# Varying an antibody Fv against a Rothia BetR domain protein

The target is the transcription regulator BetR N-terminal domain-containing protein from Rothia.

Target sequence: MYFMNTGRSISVEVGMNVRAELARSGQTIAAAATALNMSAPAFRRRLKGQVPFNVAELKEIQRITGTPFSDLVKVTEKAIAV

Starting Fv, numbered sequentially along each chain: VH: QVQLQESGPGLVKPSETLSLTCTVSGGSISSSKAYWGWIRQPPGKGLEWIGSIYYSGTTYYNPSLKSRVTISVDTSKNQFSLKMNSMTAADTAVYYCAREGQLRYGGYIVPIPLGFQYWGQGTLVTVSS VL: QSALTQPPSVSGAPGQRVAISCTGSSANIGADEYVHWYQQLPRTAPKLLIYGDSNRPSGVPDRFSGSQSGTSASLVITGLQPEDEADYFCQSTDSSLDANVFGTGTKVTVL

Computed backbone of the complex, before any changes:
């Protein structure tokens, strides 16, 4: 059971997946926002799940991170590391 | 589990340099993708972030303190350190070392800082003649 | 560099709801940088209470919740208990300086 996900929407899950995959691939939020033609704050709202990512945006995330689309949209275990 | 312990002098004379060390146990600085920080708290007052060092050696400093602060890491001793020059009475505070939390994402630990999760107990540094 | 603004104190009776505001600017909370919250019991180190606006670490009761909107964030404590009497600090990042910034702190008193 993970404490950060009680009642969490799929938009929040996808946003966190994108944030994690950017970090794993060494991509900055600023570079990703530029690649999606949006401001860094607008991109952060999507990372937080306040605005859902659309399919075109997720395909661009796949292009810059190399992460399969299916991994971006699934519920993945997340917790603060011990 | 990760534990942090500050060490160094409790008394520093005005104009002298403060030198503190944080010893890390229960985890490895060199193998962690983590941010390691120094935060201080004057008696009865709030928290002030001094700076952080990323496991790779990159440093980030509070702009108001940057001119007199150096943070470094010694991976062979599993320690990170704070030097603060030109100490004054206004620098009297409890000094904490801390590590930012990281995200465990499936089978990975990814370098997303998630607030300061692990804190040392703090050490009081008094600046007095 | 400006601290995030918090009320100096709030109070409530056991079982009541209290809310603590954390007001920043367009350079930090308003740029949708994350907000974290810390609880500091007397004579102890701060403890991470909420991270990433609204997430609770393991062991933090669900009566603690966080939220963010615009340039502000809020920590809400429901079912206030005597052990909740502590200082509470928010923390965010100034996106233009890559610098952490703490709030001014709020003392919660349980009546």
């Amino acid at each position: 059971m993970y404490f950060m996900n009680t009642g969490r929407s799929i938009s929040v899950e996808v946003g966190m997946n994108v944030r994690a995959e950017l970090a794993r691939s060494g991509q900055t939020i600023a570079a990703a926002a530029t690649a999606l033609n949006m401001s860094a704050p607008a991109f952060r709202r999507r990372l937080k799940g306040q605005v859902p990512f659309n399919v075109a945006e997720l395909k661009e995330i796949q292009r810059i991170t190399g992460t399969p689309f299916s991994d971006l949209v699934k519920v993945t275990e997340k917790a603060i590391a011990v | 589990q990760v534990q942090l312990q500050e060490s160094g002098p409790g008394l520093v004379k005005p104009s002298e340099t403060l030198s503190l060390t944080c010893t890390v146990s229960g985890g490895s600085i060199s193998s962690s993708k983590a941010y390691w920080g120094w935060i201080r708290q004057p008696p009865g007052k709030g928290l002030e972030w001094i700076g952080s060092i990323y496991y790779s050696g990159t440093t980030y400093y509070n702009p108001s303190l940057k001119s007199r602060v150096t943070i470094s890491v010694d991976t062979s001793k599993n320690q990170f350190s704070l030097k603060m020059n030109s100490m004054t009475a206004a620098d009297t505070a409890v000094y904490y070392c801390a590590r930012e939390g990281q995200l465990r994402y499936g089978g990975y630990i990814v370098p997303i800082p998630l607030g300061f999760q692990y804190w040392g107990q703090g050490t009081l540094v008094t600046v007095s003649s | 560099q400006s601290a995030l603004t918090q009320p100096p104190s709030v109070s409530g009776a056991p079982g009541q709801r209290v809310a603590i505001s954390c007001t920043g600017s367009s350079a930090n909370i308003g740029a949708d940088e994350y907000v974290h919250w810390y609880q500091q019991l007397p004579r102890t180190a701060p403890k991470l209470l909420i991270y990433g606006d609204s997430n609770r670490p393991s062991g933090v009761p669900d009566r603690f919740s966080g939220s963010q909107s615009g340039t502000s964030a809020s920590l809400v404590i429901t079912g206030l208990q005597p052990e909740d009497e502590a200082d509470y600090f928010c923390q965010s990042t100034d996106s233009s300086l890559d610098a952490n910034v703490f709030g001014t702190g709020t003392k919660v008193t349980v009546l």

All structures and binding outcomes here are computed predictions, not measurements.

## 1. VL Asn55Phe

VL Asn55Phe is predicted to stabilize the complex with the target. In CDR-L2, Asn55 hydrogen-bonds to Arg8 in a target loop, whereas Phe55 packs against that residue. An arginine offers a flat guanidinium group and an aliphatic stem, and covering these with a ring is plausibly worth more than a hydrogen bond that competes with water. This variant becomes the parent sequence.

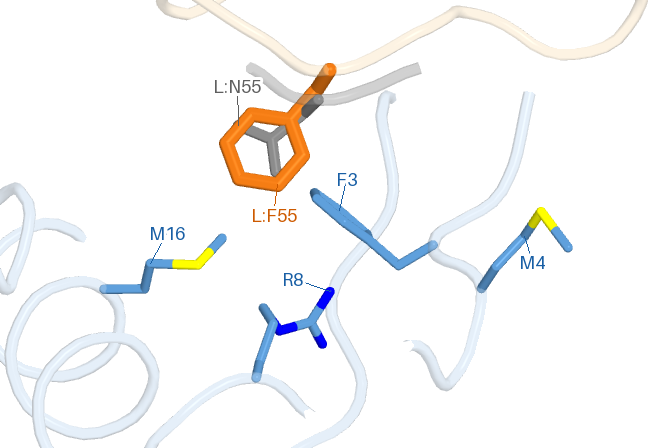
VL Asn55Phe near target Arg8 and Met16, with the old side chain in gray, the new one in orange and target residues in blue. The close-ups each come from a single predicted structure, whose polar contacts are dashed; only those that persist from model to model count as bonds in the text.

## 2. VH Gly106Arg

With VH Gly106Arg, predicted affinity is compromised. Gly106 in CDR-H3 makes a backbone-to-backbone hydrogen bond with target Glu77. The arginine gives this up for salt bridges to target Glu21 and Asp71, also packing on the latter, while VL Ser58 loses its packing on target Met1. The charges are complementary, but here they apparently fail to repay the lost contacts. The parent sequence stays.

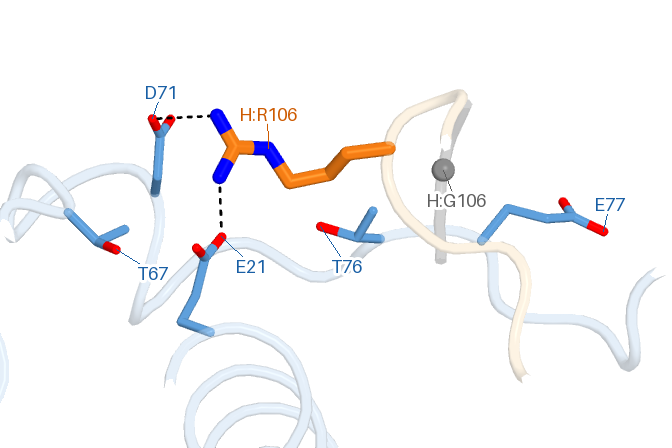
VH Gly106Arg with target Glu21, Asp71 and Glu77.

## 3. VH Gly106Arg + VH Ile112Val + VH Leu114Ile

For VH Gly106Arg + VH Ile112Val + VH Leu114Ile, modelled affinity is lower than that of the parent sequence. Arg106 makes the same trade as before and also lies near the like charge of target Arg24. Val112 keeps the packing on target Arg19 but loses Ala20. Leu114 only grazes target Ile80, whereas Ile114 packs on Ala81.

The backbone pairing with the target's terminal strand also slips by one residue: VH Gln102 moves from Ala81 to Val82, and VH Arg104 from Ala79 to Ile80. With so much changing together, the loss cannot be assigned to one mutation, and none is kept.

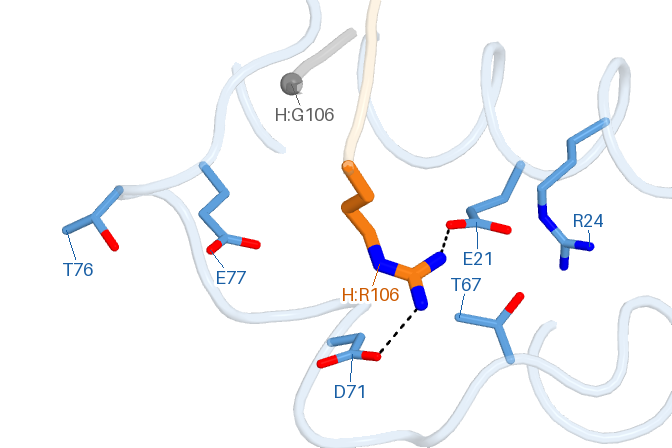
VH Gly106Arg with target Glu21, Arg24, Asp71 and Glu77.

## 4. VH Leu114Ile

VH Leu114Ile alone leaves predicted affinity sharply diminished, and no reliable complex emerges. The slight contact between Leu114 and target Ile80 does not explain so large an effect. Branching at the beta carbon may alter how CDR-H3 sits, though that must depend on context, since the previous variant carries Ile114 and still docks. The parent sequence is unchanged.

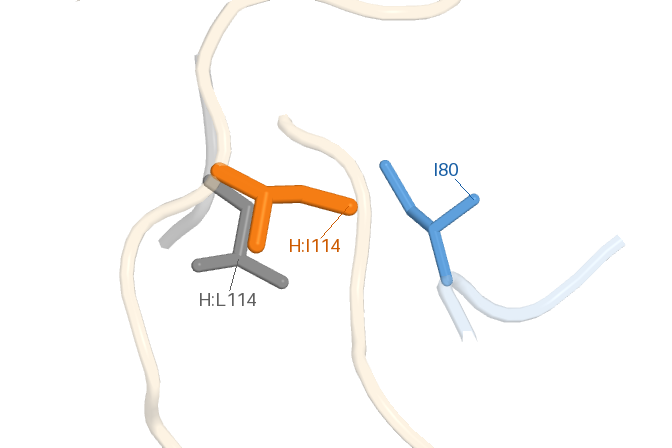
VH Leu114Ile laid onto the parent pose, beside target Ile80.

## 5. VH Arg104Ile + VH Leu114Ile + VL Phe55Asn

The computed affinity conferred by VH Arg104Ile + VH Leu114Ile + VL Phe55Asn trails far behind that of the parent sequence. The model cannot place this variant with confidence. In the parent, Arg104 bonds to the backbone of target Ala79 and packs on Ala81, while Phe55 covers target Arg8. Reverting Phe55 undoes an earlier gain, and Ile114 is already damaging alone in this background, so we learn little about position 104. The variant is dropped.

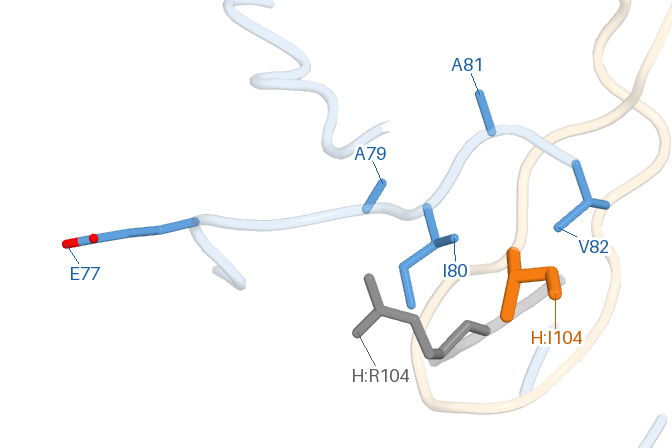
VH Arg104Ile with target Glu77 and Ala79 through Val82.

## 6. VH Leu114Pro + VL Tyr51Arg + VL Ser95Asn

VH Leu114Pro + VL Tyr51Arg + VL Ser95Asn is predicted to destabilize the complex severely, leaving no dependable pose. The framework residue Tyr51 normally packs on target Phe3 and Ile80, a nonpolar setting likely to disfavor a charge. Proline could restrict the CDR-H3 backbone near Ile80, and Ser95 in CDR-L3 only brushes target Arg44. Any of the three may contribute, and the parent sequence stands.

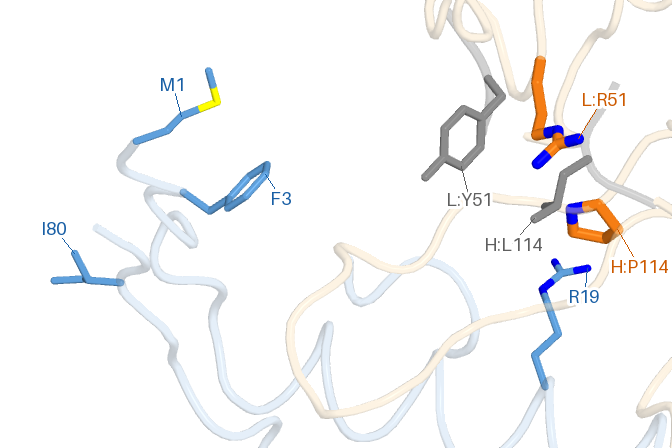
VL Tyr51Arg and VH Leu114Pro with target Phe3, Arg19 and Ile80.

## 7. VH Tyr105Arg + VH Gly106Ala + VL Arg56Phe

With VH Tyr105Arg + VH Gly106Ala + VL Arg56Phe, expected affinity is badly compromised, and the docking is uncertain. Tyr105 spans target Asn17, Ala20 and Glu21 on a helix, plus Thr76 and Lys78, and hydrogen-bonds to Glu21. A flexible arginine might pair with that glutamate but would hardly reproduce the ring's packing. Ala106 adds a methyl where the backbone meets target Glu77, while Arg56 has only marginal contact with target Tyr2. I suspect the tyrosine, but it is not isolated. Nothing carries forward.

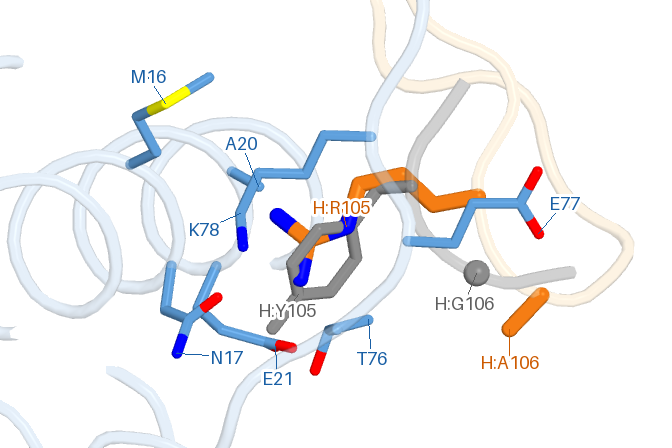
VH Tyr105Arg and VH Gly106Ala laid onto the parent pose, near target Asn17, Ala20, Glu21 and Glu77.

## 8. VH Tyr105Val + VH Ile112Gly + VL Glu33Ala

For VH Tyr105Val + VH Ile112Gly + VL Glu33Ala, predicted affinity is far lower, with no credible pose. All three mutations shrink contacting side chains. Valine lacks the reach and hydroxyl of Tyr105, glycine removes the side chain lying on target Arg19 and Ala20, and alanine cannot make the CDR-L1 salt bridge to target Arg44. The losses probably accumulate, and the parent sequence is retained.

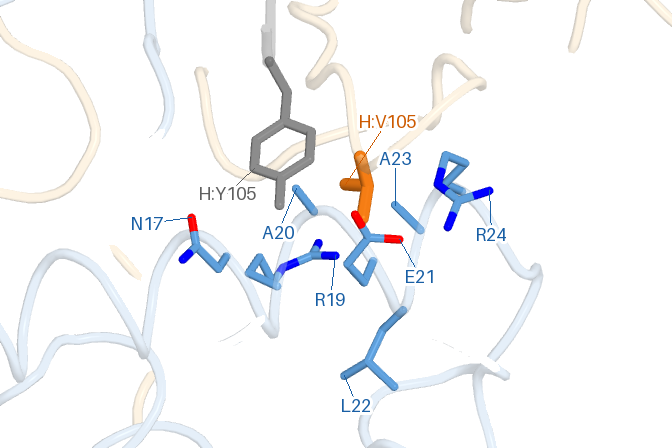
VH Tyr105Val laid onto the parent pose, near target Asn17, Ala20 and Glu21.

## 9. VH Tyr118Phe + VL Phe55Tyr + VL Pro57Gly

VH Tyr118Phe + VL Phe55Tyr + VL Pro57Gly roughly retains the predicted affinity of the parent sequence. Tyr55 still packs on target Arg8 and also reaches Met16, which suggests that either ring serves here. Position 118 goes from skimming target Ala81 and Val82 to skimming only Val82, and neither residue at 57 makes a persistent target contact. With no clear gain, the parent sequence stays.

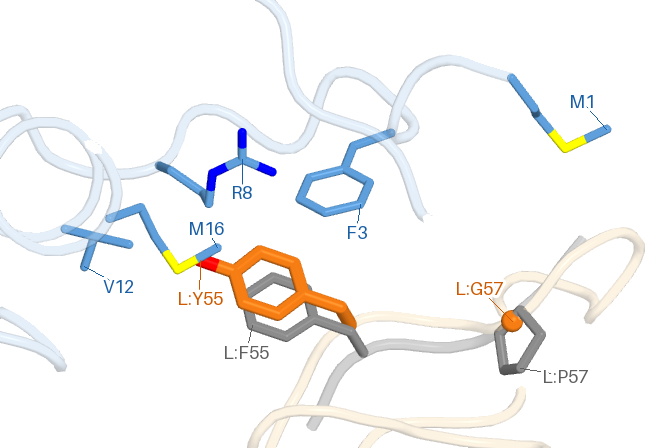
VL Phe55Tyr and VL Pro57Gly with target Arg8, Val12 and Met16.

## 10. VH Pro111Gly + VL Asp32Trp + VL Phe55Trp

The modelled affinity conferred by VH Pro111Gly + VL Asp32Trp + VL Phe55Trp falls well short of the parent's, and no pose is trustworthy. Asp32 forms salt bridges with target Arg45 and Lys48, which tryptophan cannot replace. Glycine removes the proline ring from target Ala23 and may loosen CDR-H3. Trp55 could be too bulky beside target Arg8, but this combination cannot tell us. The variant is set aside.

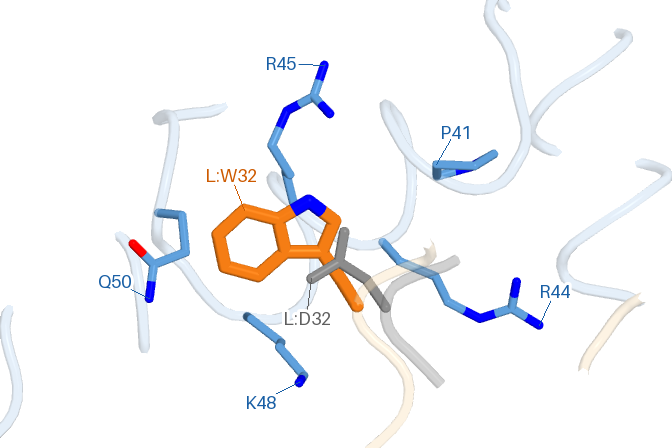
VL Asp32Trp with target Arg44, Arg45 and Lys48.

## 11. VH Gln102Asp + VH Tyr118Asn + VL Ser58Met

VH Gln102Asp + VH Tyr118Asn + VL Ser58Met greatly destabilizes the modelled complex, which no longer settles into a convincing arrangement. Gln102 pairs with target Ala81 through its backbone. Aspartate could do so in principle, but it generally suits strands less well. Asn118 removes a ring near target Ala81 and Val82, and methionine lacks the hydroxyl of Ser58, which hydrogen-bonds to the backbone of target Met1. These effects cannot be separated, and none of the mutations is adopted.

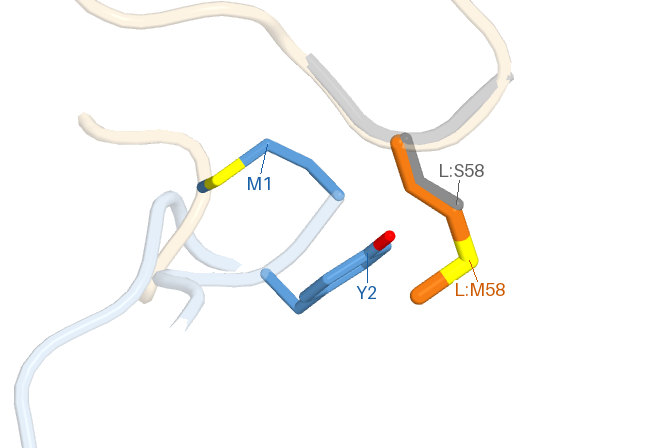
VL Ser58Met laid onto the parent pose, beside target Met1 and Tyr2.

## 12. VH Gly106Arg + VH Ile112Val + VL Tyr34Phe

With VH Gly106Arg + VH Ile112Val + VL Tyr34Phe, predicted affinity is improved. Arg106 again exchanges the backbone bond to target Glu77 for salt bridges to Glu21 and Asp71, despite nearby Arg24. It packs on Asp71 and on Thr76, which VH Tyr105 releases. Val112 keeps only target Arg19, and the backbone of VH Pro113 gains a hydrogen bond to that arginine. Phe34 in CDR-L1 keeps the tyrosine's packing on target Lys48 and adds Arg19.

Both VH mutations appear in variant 3, accompanied there by Ile114 instead of Phe34. Closer engagement of target Arg19 may explain the gain, but Phe34 is never tested alone. The trio becomes the parent sequence.

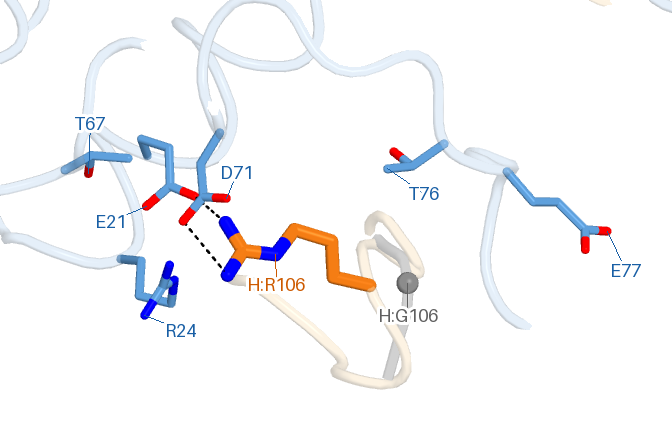
VH Gly106Arg among target Glu21, Arg24, Asp71 and Thr76.

## 13. VH Pro111Ile + VH Tyr118Phe + VL Asp32Tyr

For VH Pro111Ile + VH Tyr118Phe + VL Asp32Tyr, computed affinity is much lower than that of the parent sequence. Tyr32 packs widely, on target Pro41, Arg44, Arg45 and Gln50, and keeps the backbone hydrogen bond to Lys48, but both salt bridges are gone. Ile111 makes only glancing contact with target Ala23, where proline packed.

Phe118 now packs on target Val82 and VH Leu103 gains Met16, while VH Arg104 loses packing on Ala81 and VH Arg106 on Thr76. Added surface apparently does not compensate for losing the charge pairs and the proline together. The parent sequence holds.

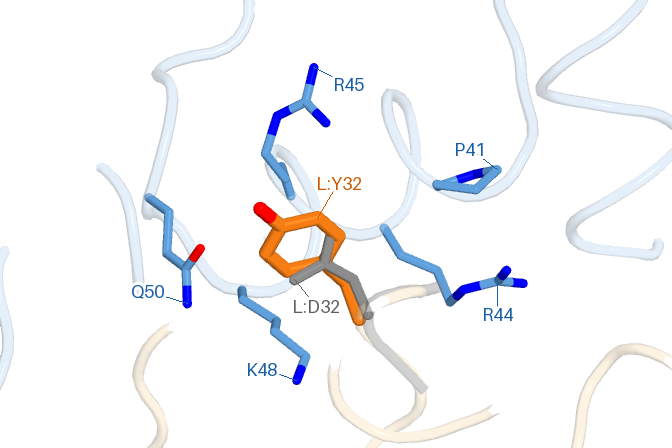
VL Asp32Tyr with target Pro41, Arg44, Arg45, Lys48 and Gln50.

## 14. VH Arg106Ile + VH Leu114Ile + VL Ala31Gln

VH Arg106Ile + VH Leu114Ile + VL Ala31Gln leaves expected affinity heavily diminished, without a well-defined complex. Isoleucine at 106 can offer neither the salt bridges to target Glu21 and Asp71 nor glycine's flexibility. Leu114, which now packs on target Ile80, is also replaced, and glutamine adds bulk where the Ala31 backbone bonds to target Arg44. No single cause is established, and the variant is discarded.

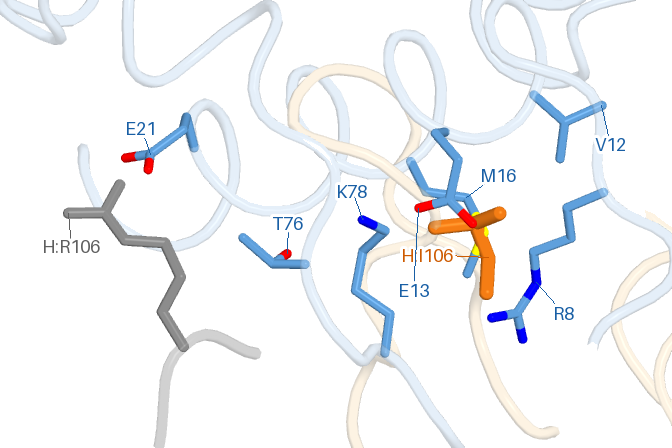
VH Arg106Ile laid onto the parent pose, with target Glu21, Thr76 and Lys78.

## 15. VH Leu114Ile + VH Tyr118Trp + VL Arg56Met

The predicted affinity conferred by VH Leu114Ile + VH Tyr118Trp + VL Arg56Met exceeds that of the parent sequence. Position 114 moves from target Ile80 to Ala81, and Trp118 packs on Val82, which the tyrosine scarcely reached. Neither residue at VL 56 contacts the target consistently.

The strand slips as in variant 3. VH Gln102 now pairs with target Val82, and VH Arg104 with Ile80, leaving Ala79 and Ala81. VH Arg99 adds a hydrogen bond to the Val82 backbone. Perhaps Ile114 favors this register and pays off only when neighbors such as Trp118 support it, although no variant isolates that effect. All three mutations are kept.

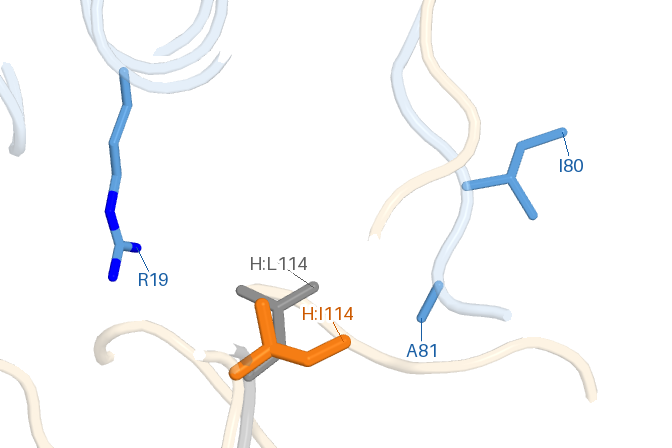
VH Leu114Ile with target Arg19, Ile80 and Ala81.

## What the predictions favor

Variant 15 is the best overall, with a confidently modelled interface and predicted binding far better than at the start. It carries VH Gly106Arg + Ile112Val + Leu114Ile + Tyr118Trp and VL Tyr34Phe + Asn55Phe + Arg56Met.

Final Fv: VH: QVQLQESGPGLVKPSETLSLTCTVSGGSISSSKAYWGWIRQPPGKGLEWIGSIYYSGTTYYNPSLKSRVTISVDTSKNQFSLKMNSMTAADTAVYYCAREGQLRYRGYIVPVPIGFQWWGQGTLVTVSS VL: QSALTQPPSVSGAPGQRVAISCTGSSANIGADEFVHWYQQLPRTAPKLLIYGDSFMPSGVPDRFSGSQSGTSASLVITGLQPEDEADYFCQSTDSSLDANVFGTGTKVTVL

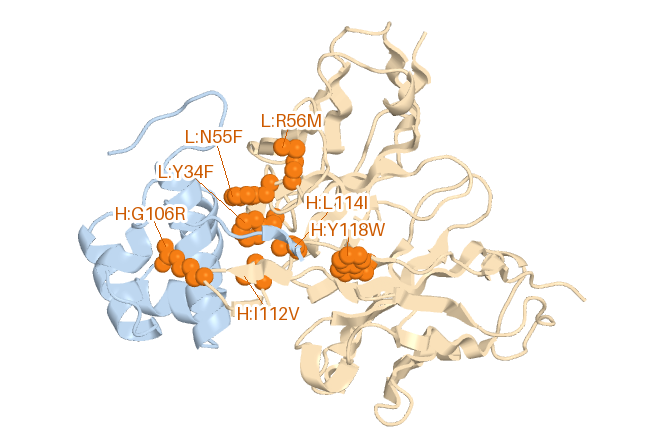
The whole final complex, with the target in pale blue, the binder in pale orange and side chains that differ from the start as orange spheres.

The predictions favor a CDR-H3 that pairs with the target's terminal strand through the backbones of VH 102 and 104, with nonpolar VH Ile114 and Trp118 covering target Ala81 and Val82. Along the target helix, VH Tyr105 lies on Asn17, Ala20 and Glu21, VH Pro111 on Ala23, and VH Val112 on Arg19. VH Arg106 ends up salt-bridged to target Glu77 and hydrogen-bonded to the backbones of Asp71 and Lys74.

The target's basic patch appears to want acids: VL Glu33 for Arg44, Asp32 for Arg45 and Asp53 for Lys48. Rings complement these, with VL Phe34 on target Arg19, Arg44, Leu47 and Lys48, and VL Phe55 on target Arg8, Val12 and Met16. Phe55 is the only gain shown by a single mutation.

The models argue against removing the CDR-L1 acids or replacing VH Tyr105, VH Pro111 or VL Tyr51, though that evidence comes from combined mutations. They also argue against introducing VH Arg106 or Ile114 alone, since each improves predicted binding only as part of a combination.